Our target was an AMP-binding enzyme C-terminal domain-containing protein from a marine sediment metagenome.

Target sequence: MDEDGYITIVDRTKDMIIVSGYKVFSVEVDDKLNKHPAIELCSTVGLPDPDRPGSEIVKLYVLLKKGFEASEETKTDILKFAQENLAKYKVPKIIEILEELPLTSIGKVDKKLLRNK

Starting antibody Fv, with heavy (HC) and light (LC) chains each numbered sequentially: VH: EVQLQESGPSLVKPSQTLSLTCSVTGDAVSAYLWSWIRKFPGNKLEYMGYINPKGKLYYHPSLKSRISITRDTSKNQYYLQLNSVTTEDTATYYCARGNLDYWGQGTSVTVSS VL: DIVLTQSPATLSVTPGDSVSLSCRASQSIRIHLHWYQQKSHESPRLLIKYIVILESGIPSRFSGSGSGTDFTLSINSVETEDFGMYFCQQDKTDPDTFGGGTKLEIK

Folding the sequences together gives this model.
């Protein structure tokens, strides 16, 4: 292994969500939606789609910045932002606002705990 | 890059109103929550209050009768008024973005005869 | 109001030392604990949010730990630029409150 061929092993957290045969990478969705003014932290997971075996639905968990209310109006505003910034199949179908997100000791959102909710 | 700058008088007489301006660049004042914080002599920090994107206000209970926070979205500024000041209001005043990740440089205000 | 108690009040160290600063909350604030540095004649600078998350541009020698009511800021191998005041802050319950600070000074 030399400097020209250095390969960084990406851990198994390529959290890929399959939406009707299309691949959605949760990191891409998270990175784009974190730009919303009300979002402090967010995390995207896939949930099994009960109506389409083998497909998933996109769910977004959100920790809001201080002073923003956990309301349906806020969820609607976040959804609108997502529709403006993501391809339609990547847009979260479910947005859940939490008072805190589970974090690892190195400060990453623990998506495993979120998927098991 | 978000930047905040406080401006206003450095000396105010007791019983007068302290009025400060925070000028914001890099973000729209209408899009975020904005705070005022002060630091007393002796390094005690006090969170004074905020204005959120919908114009909703929060004021520290000990200041509620004397404090006013307002904004002017066309000038991209927000303001602090503190009525009926006493020497106990002598402090360095800071404006900050709501998650306190961006702060102004601070402005020193002395309340004295 | 939630009281944050920081200790020690002053910590005198030599560059290269590793140090820990304590912040204790009067009741659980869960993950809503943040750390700030303030050098002379400067504004506070956010170092760590939510106990453990390093803010962009903050050196990796800074780290945070703790939960609930007991929190620690650690600096591994203090550098000369690290001397100054350190404050913890909570924003779980209004009003936001700050600790009384720890002064990190050169021995």
């Amino acid at each position: 292994m030399d400097e020209d061929g250095y390969i960084t092993i990406v851990d198994r957290t390529k959290d890929m969500i399959i939406v009707s045969g299309y691949k959605v990478f949760s990191v891409e969705v998270d990175d784009k939606l974190n730009k919303h003014p009300a979002i402090e932290l967010c995390s995207t997971v896939g949930l099994p789609d009960p109506d389409r075996p083998g497909s998933e639905i996109v769910k977004l968990y959100v920790l809001l910045k201080k002073g923003f209310e956990a309301s349906e109006e806020t969820k609607t505003d976040i959804l609108k932002f997502a529709q403006e910034n993501l391809a339609k199949y990547k847009v979260p179908k479910i947005i859940e606002i939490l008072e805190e997100l589970p974090l690892t000791s190195i400060g990453k959102v623990d998506k495993k705990l979120l998927r098991n909710k | 890059e978000v930047q905040l700058q406080e401006s206003g008088p450095s000396l105010v007489k007791p019983s007068q109103t302290l009025s400060l301006t925070c000028s914001v660049t890099g973000d729209a004042v209408s899009a975020y929550l904005w705070s005022w914080i002060r630091k007393f002599p002796g390094n005690k920090l006090e969170y004074m209050g905020y204005i959120n994107p919908k114009g909703k206000l929060y004021y520290h209970p000990s200041l509620k009768s004397r404090i006013s926070i307002t904004r002017d979205t066309s000038k991209n500024q927000y303001y602090l008024q503190l009525n009926s000041v006493t020497t106990e209001d002598t402090a360095t005043y800071y404006c900050a973005r709501g998650n306190l990740d961006y702060w102004g440089q601070g402005t020193s205000v002395t309340v004295s005869s | 109001d939630i009281v944050l108690t920081q200790s020690p009040a002053t910590l005198s160290v030599t560059p290269g030392d590793s140090v820990s600063l304590s912040c204790r909350a009067s009741q659980s604030i869960r993950i809503h604990l943040h750390w700030y540095q303030q050098k002379s004649h400067e504004s506070p600078r956010l170092l760590i949010k939510y106990i453990v998350i390093l803010e962009s541009g903050i050196p990796s020698r800074f780290s945070g730990s703790g939960s609930g009511t007991d929190f620690t800021l650690s600096i591994n191998s203090v550098e000369t630029e690290d001397f100054g005041m350190y404050f913890c802050q909570q924003d779980k319950t209004d009003p936001d409150t700050f600790g009384g600070g720890t002064k990190l000074e050169i021995k």

Every structure and binding outcome here was computed, and none was measured in an experiment.

## Mutant 1: HC L33E

Once HC L33E was introduced, the predicted interaction with the target weakened. In CDR-H1, Leu33 had rested against the target's Gly67. With a charged glutamate there, the complex could not be placed reliably, so we had no new contacts to explain the loss. The starting design remained the incumbent, our best so far.

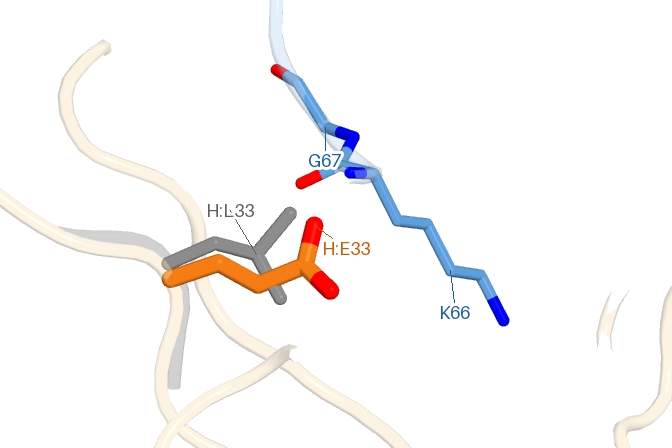
HC L33E beside target Lys66 and Gly67, with the old side chain gray, the new one orange and target residues blue. Only one of the repeated predictions is pictured each time, with dashes for its possible hydrogen bonds; a bond that most other predictions lack is treated as absent in the text.

## Mutant 2: LC Y50D

As for LC Y50D, the antibody ended up with far worse predicted binding. This CDR-L2 tyrosine had lain against target Glu40 and Leu63. No dependable arrangement emerged for the mutant, but a negative charge beside an acid and a hydrophobic side chain was a plausible cause.

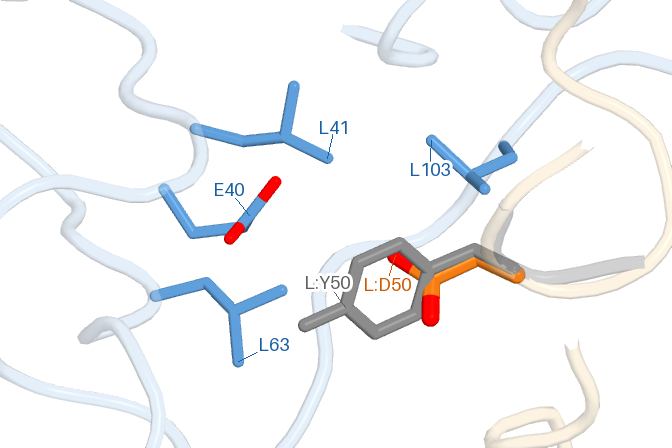
LC Y50D, overlaid on the earlier design's pose, with target Glu40, Leu41, Leu63 and Leu103.

## Mutant 3: HC L33F

Following HC L33F, the complex was predicted to be far less stable. Where leucine had met target Gly67, we now had a rigid aromatic ring. It may have been too bulky so near the target's backbone, although the mutant's geometry was too uncertain to confirm that.

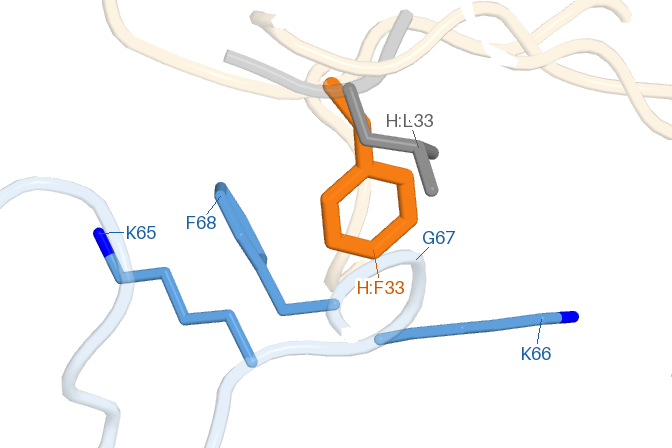
HC L33F with the target stretch from Lys65 to Phe68.

## Mutant 4: HC P53V

For HC P53V, the prediction was a much looser binder than the incumbent. Pro53, in CDR-H2, had sat against target Phe68, and the valine version found no convincing fit. Since valine is also nonpolar, the loss perhaps involved proline's ring shape or its restraint on the loop.

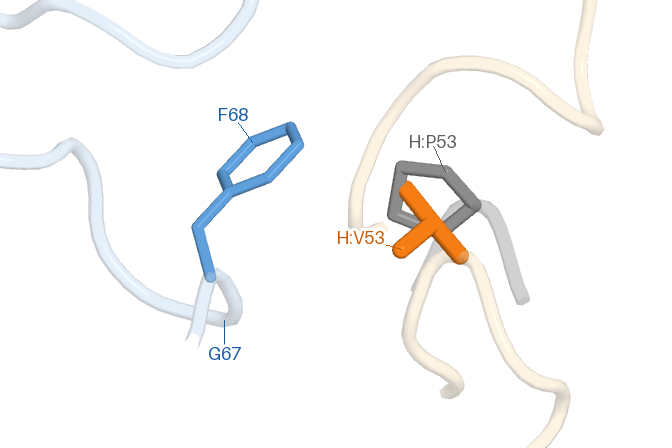
HC P53V next to target Gly67 and Phe68.

## Mutant 5: LC Y50V

Once LC Y50V was in place, the predicted interaction stayed about the same. Valine still touched target Glu40 but no longer reached Leu63, and LC Ile53 lost target Leu103. In exchange, LC Lys49 hydrogen-bonded to the Glu40 backbone, and HC Tyr50 met target Gly67. So the ring seemed dispensable, which suggested that aspartate's trouble had been its charge or polarity. We kept the tyrosine.

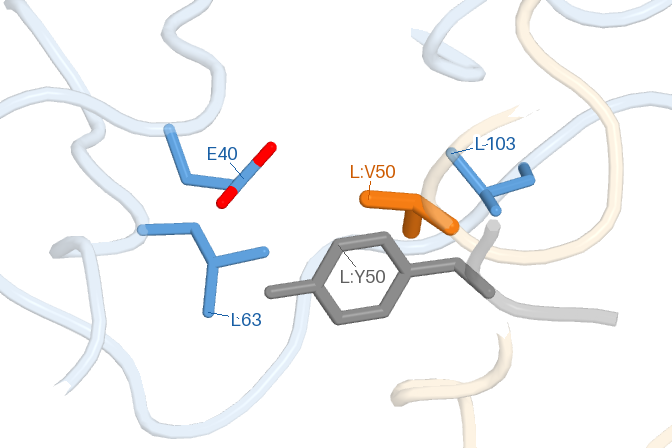
LC Y50V among target Glu40, Leu63 and Leu103.

## Mutant 6: LC I31M

With LC I31M, the antibody ended up binding better in the prediction. Isoleucine at this CDR-L1 position had contacted target Glu100; methionine kept that contact and also reached Leu103. Its longer, flexible side chain probably covered hydrophobic surface that the branched isoleucine had missed. This mutant became the incumbent.

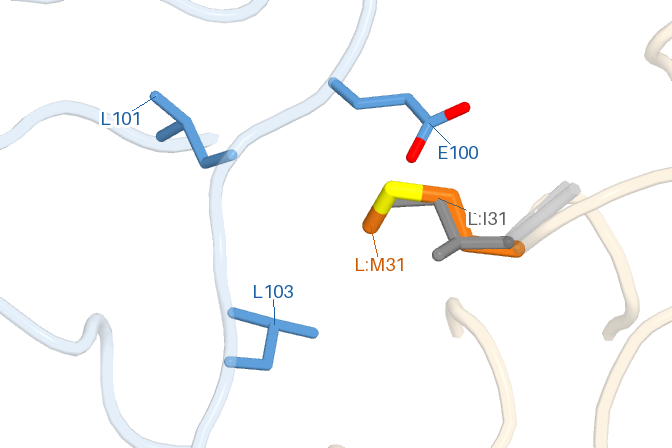
LC I31M with target Glu100, Leu101 and Leu103.

## Mutant 7: LC H32R

Following LC H32R, the modelled complex was more stable. This CDR-L1 histidine had hydrogen-bonded to the backbone of target Glu99 at the start, but in the incumbent it only grazed Glu99 and Glu100. Arginine, in turn, only brushed target Leu63, Leu64 and Glu99. A positive charge may have suited the acidic neighborhood, though these faint contacts did not explain the gain. We carried Arg32 forward with Met31.

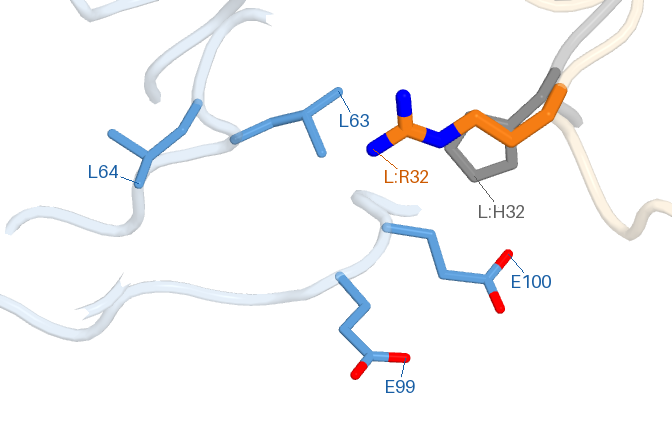
LC H32R near target Leu63, Leu64, Glu99 and Glu100.

## Mutant 8: HC P53W

The computed verdict on HC P53W was looser binding than the incumbent's. Tryptophan retained proline's contact with target Phe68 and extended to Gly67, while HC Leu33 lost its own contact with Gly67. The large ring may simply have displaced a neighbor. As with valine, giving up proline's backbone restraint could also have mattered.

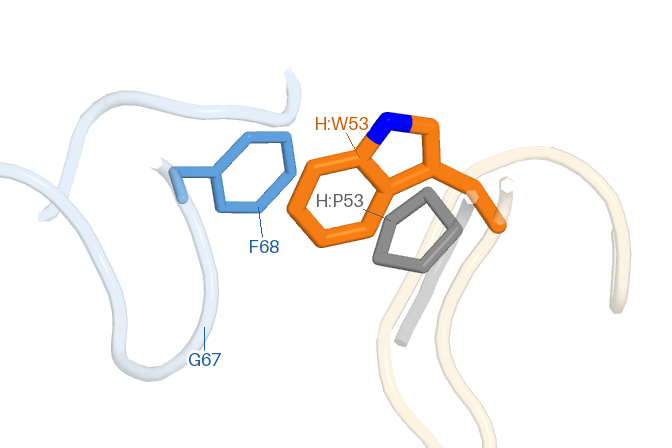
HC P53W alongside target Gly67 and Phe68.

## Mutant 9: HC Y32I

Once HC Y32I was made, the predicted interaction persisted at about the same strength. Tyrosine in CDR-H1 had leaned on target Pro37, whereas isoleucine leaned on Phe68. One nonpolar contact apparently stood in for another, and the incumbent stayed.

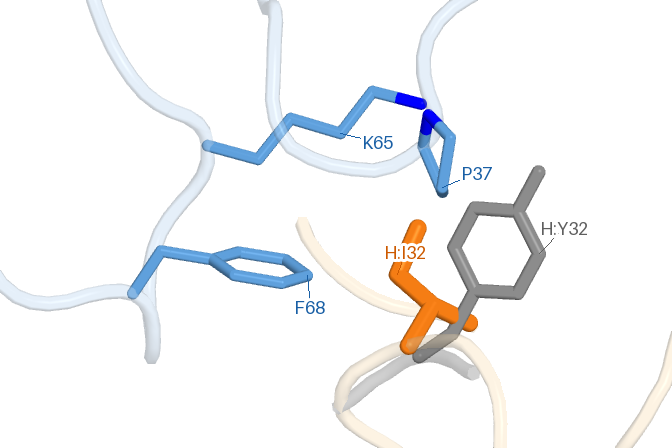
HC Y32I with target Pro37, Lys65 and Phe68.

## Mutant 10: HC R97Y

As for HC R97Y, the antibody was expected to bind about as well as before. Arg97 in CDR-H3 had put a positive charge near target Lys65, so you might have expected relief. But tyrosine made no lasting contact of its own. HC Tyr32 picked up target Lys65 and HC Asn99 picked up Lys66, while HC Leu33 let go of Gly67. These shifts perhaps cancelled, and we kept arginine.

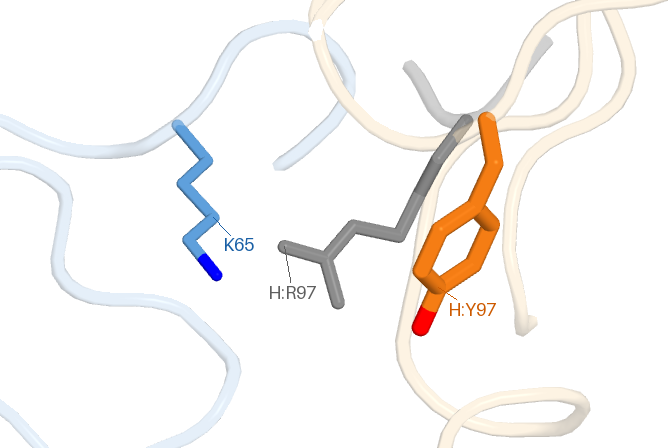
HC R97Y near target Lys65.

## Mutant 11: HC L33I and LC D91Q

Following HC L33I and LC D91Q together, the modelled complex was about equally stable. At HC position 33, packing moved from target Lys66 and Gly67 to Gly67 and Phe68. In CDR-L3, glutamine settled against Lys66, which aspartate had scarcely reached. HC Tyr50 also met target Gly67, and LC Arg32 hydrogen-bonded to the backbone of target Glu99. These added contacts brought no clear benefit, and neither mutation was retained.

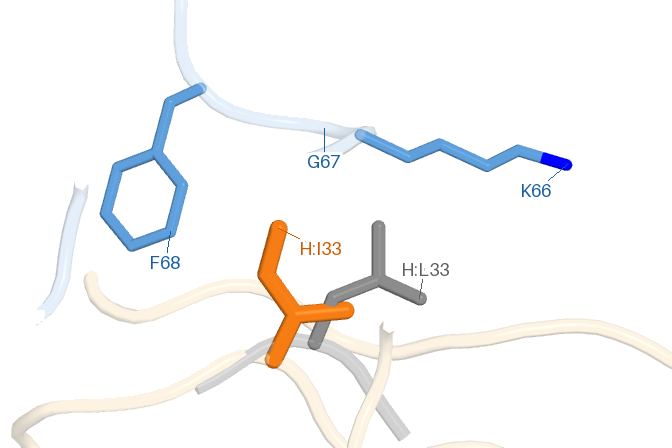
HC L33I beside target Lys66, Gly67 and Phe68.

## Mutant 12: LC D96T

For LC D96T, predicted binding came out on par with the incumbent. Aspartate in CDR-L3 had formed a salt bridge with target Lys66, and neutral threonine only skimmed that lysine. The bridge seemed to contribute little overall, perhaps because pairing charges means stripping water from both. Asp96 stayed.

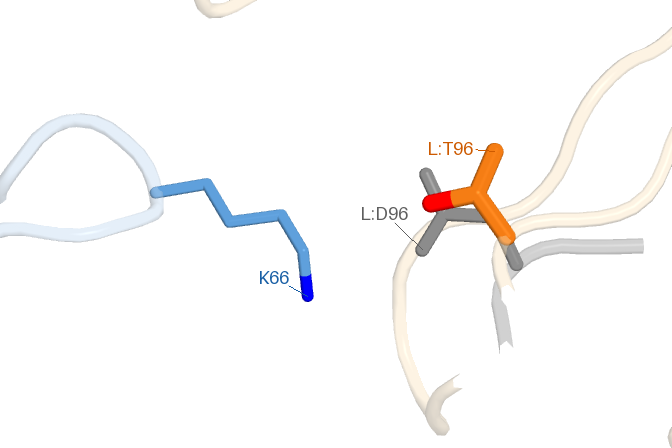
LC D96T next to target Lys66.

## Mutant 13: LC R30F and M31F

Once LC R30F and M31F were introduced, the predicted interaction weakened sharply. In CDR-L1, Arg30 had made a salt bridge with target Glu100, and Met31 had covered Glu100 and Leu103. The paired phenylalanines yielded no trustworthy placement. Lost charge, added bulk or both could have been responsible; we could not separate the two mutations.

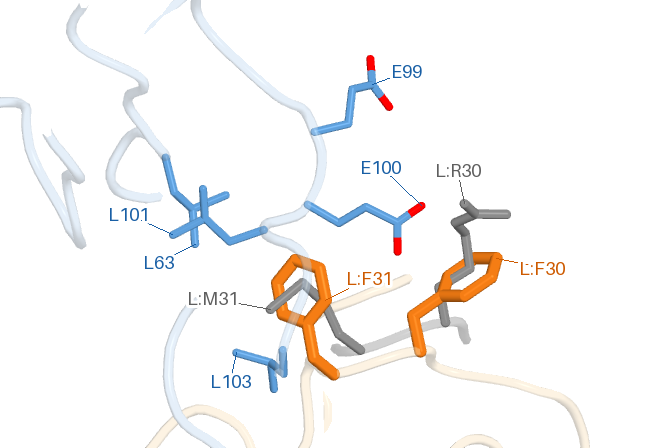
LC R30F and M31F with target Leu63, Glu99, Glu100, Leu101 and Leu103.

## Mutant 14: HC Y32L

With HC Y32L, the antibody ended up with much the same predicted binding. Leucine preserved tyrosine's contact with target Pro37 and added Phe68, but HC Lys56 lost its salt bridge to target Glu69. Taken with isoleucine, this suggested a position open to various hydrophobic side chains. The incumbent was unchanged.

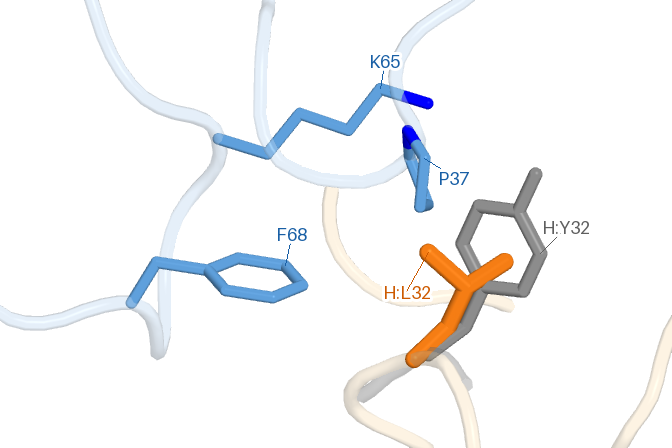
HC Y32L among target Pro37, Lys65 and Phe68.

## Mutant 15: HC A31T

Following HC A31T, the complex was computed to be about as stable as before. Alanine in CDR-H1 had been only just within reach of target Pro37 and Phe68, and so was threonine. A small polar addition at this edge apparently offered little, and it was not kept.

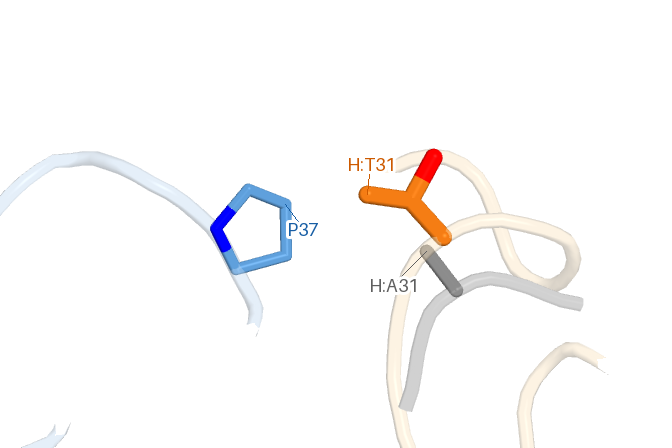
HC A31T near target Pro37.

## Mutant 16: LC R32M

The prediction for LC R32M was far looser binding than the incumbent's. Arginine had made only glancing contact with target Leu63, Leu64 and Glu99, yet with methionine no reliable binding arrangement appeared. Methionine is long but uncharged, and histidine is mostly neutral, so arginine's advantage over both hinted at a role for its charged, hydrogen-bonding tip.

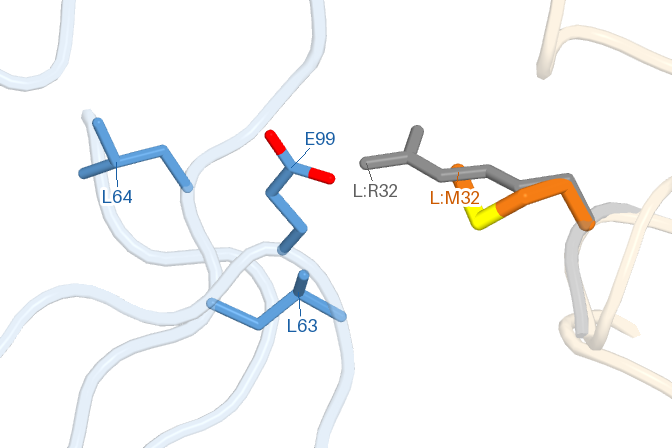
LC R32M, overlaid on the earlier design's pose, with target Leu63, Leu64 and Glu99.

## Mutant 17: HC A31I and L33E

Once HC A31I and L33E were introduced together, the predicted interaction strengthened greatly, and this mutant became the incumbent. Yet Ile31, like alanine, only brushed target Pro37 and Phe68, while Glu33, like leucine, lay against Lys66 and Gly67. The contacts changed around them. HC Tyr32 gained target Lys65 and Phe68, and HC Pro53 shifted from Phe68 to Gly67. HC Tyr50 left Lys66, and HC Asn52 lost its hydrogen bond to the Gly67 backbone.

Remember that L33E alone had hurt the starting design. Here it had Ile31 nearby and two light-chain mutations already in place. Glutamate may have suited this lysine-bearing loop only once the loop sat differently against the antibody, but neither new mutation could be credited alone.

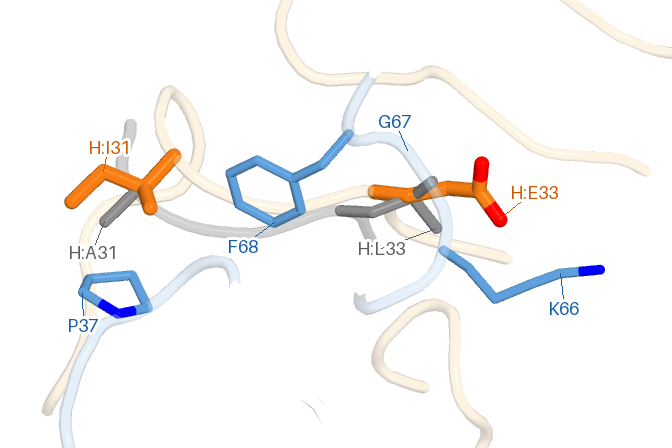
HC A31I and L33E with target Pro37, Lys66, Gly67 and Phe68.

## Mutant 18: LC D91W

As for LC D91W, predicted binding ended up far worse. Asp91 had made a backbone hydrogen bond to target Lys66, whereas tryptophan simply pressed against that lysine. There were gains: HC Ile31 met target Pro37, HC Glu33 formed a salt bridge with Lys66, and LC Arg32 hydrogen-bonded to the backbone of target Glu99. However, HC Tyr32 and Asn99 both lost target Lys65, and Asn99 lost its hydrogen bond to the Lys66 backbone. Since glutamine had been tolerated in an earlier pair, tryptophan's bulk probably disturbed the loop's seating. The incumbent stood.

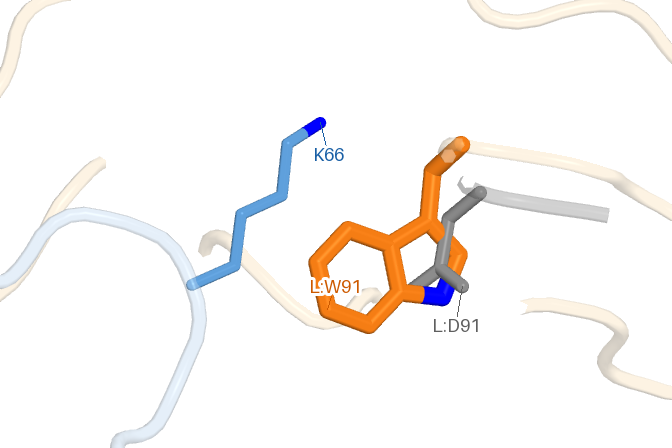
LC D91W beside target Lys66.

## What the predictions favored

The best design overall was mutant 17, carrying HC A31I and L33E with LC I31M and H32R. Its interface was modelled with confidence, and its predicted binding was far better than the starting design's.

Final sequences: VH: EVQLQESGPSLVKPSQTLSLTCSVTGDAVSIYEWSWIRKFPGNKLEYMGYINPKGKLYYHPSLKSRISITRDTSKNQYYLQLNSVTTEDTATYYCARGNLDYWGQGTSVTVSS VL: DIVLTQSPATLSVTPGDSVSLSCRASQSIRMRLHWYQQKSHESPRLLIKYIVILESGIPSRFSGSGSGTDFTLSINSVETEDFGMYFCQQDKTDPDTFGGGTKLEIK

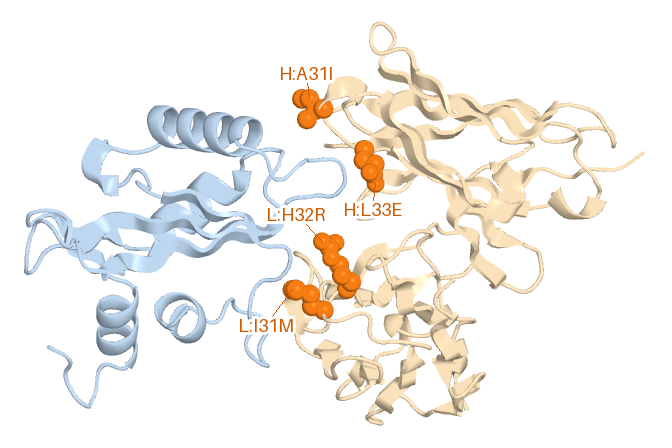
The whole final complex, with the target pale blue, the antibody pale orange and side chains that differed from the start as orange spheres.

So what did this target want? On the light chain, the predictions favored positive charge near the target's glutamates and nonpolar side chains over its leucines. LC Arg30 paired with target Glu100 and LC Lys49 with Glu40, while LC Tyr50, Val52 and Ile53 together covered target Leu41, Leu63, Leu103 and Gly107. The clearest individual preferences were a flexible methionine at LC position 31 and arginine at 32.

The target's loop from Lys65 to Glu69 was held by HC Tyr32, Glu33, Pro53, Lys54 and Asn99, helped by LC Asp91 and Asp96. Here the predictions favored proline at HC position 53 and the combination of HC Ile31 with Glu33. They accepted tyrosine, leucine or isoleucine at HC position 32, and threonine at LC position 96.

They disfavored aspartate at LC position 50, methionine at LC 32 and, in the starting design, glutamate alone at HC 33. They also went against large rings at several sites: phenylalanine at HC 33, paired phenylalanines at LC 30 and 31, and tryptophan at HC 53 or LC 91, even when the ring brought new contacts.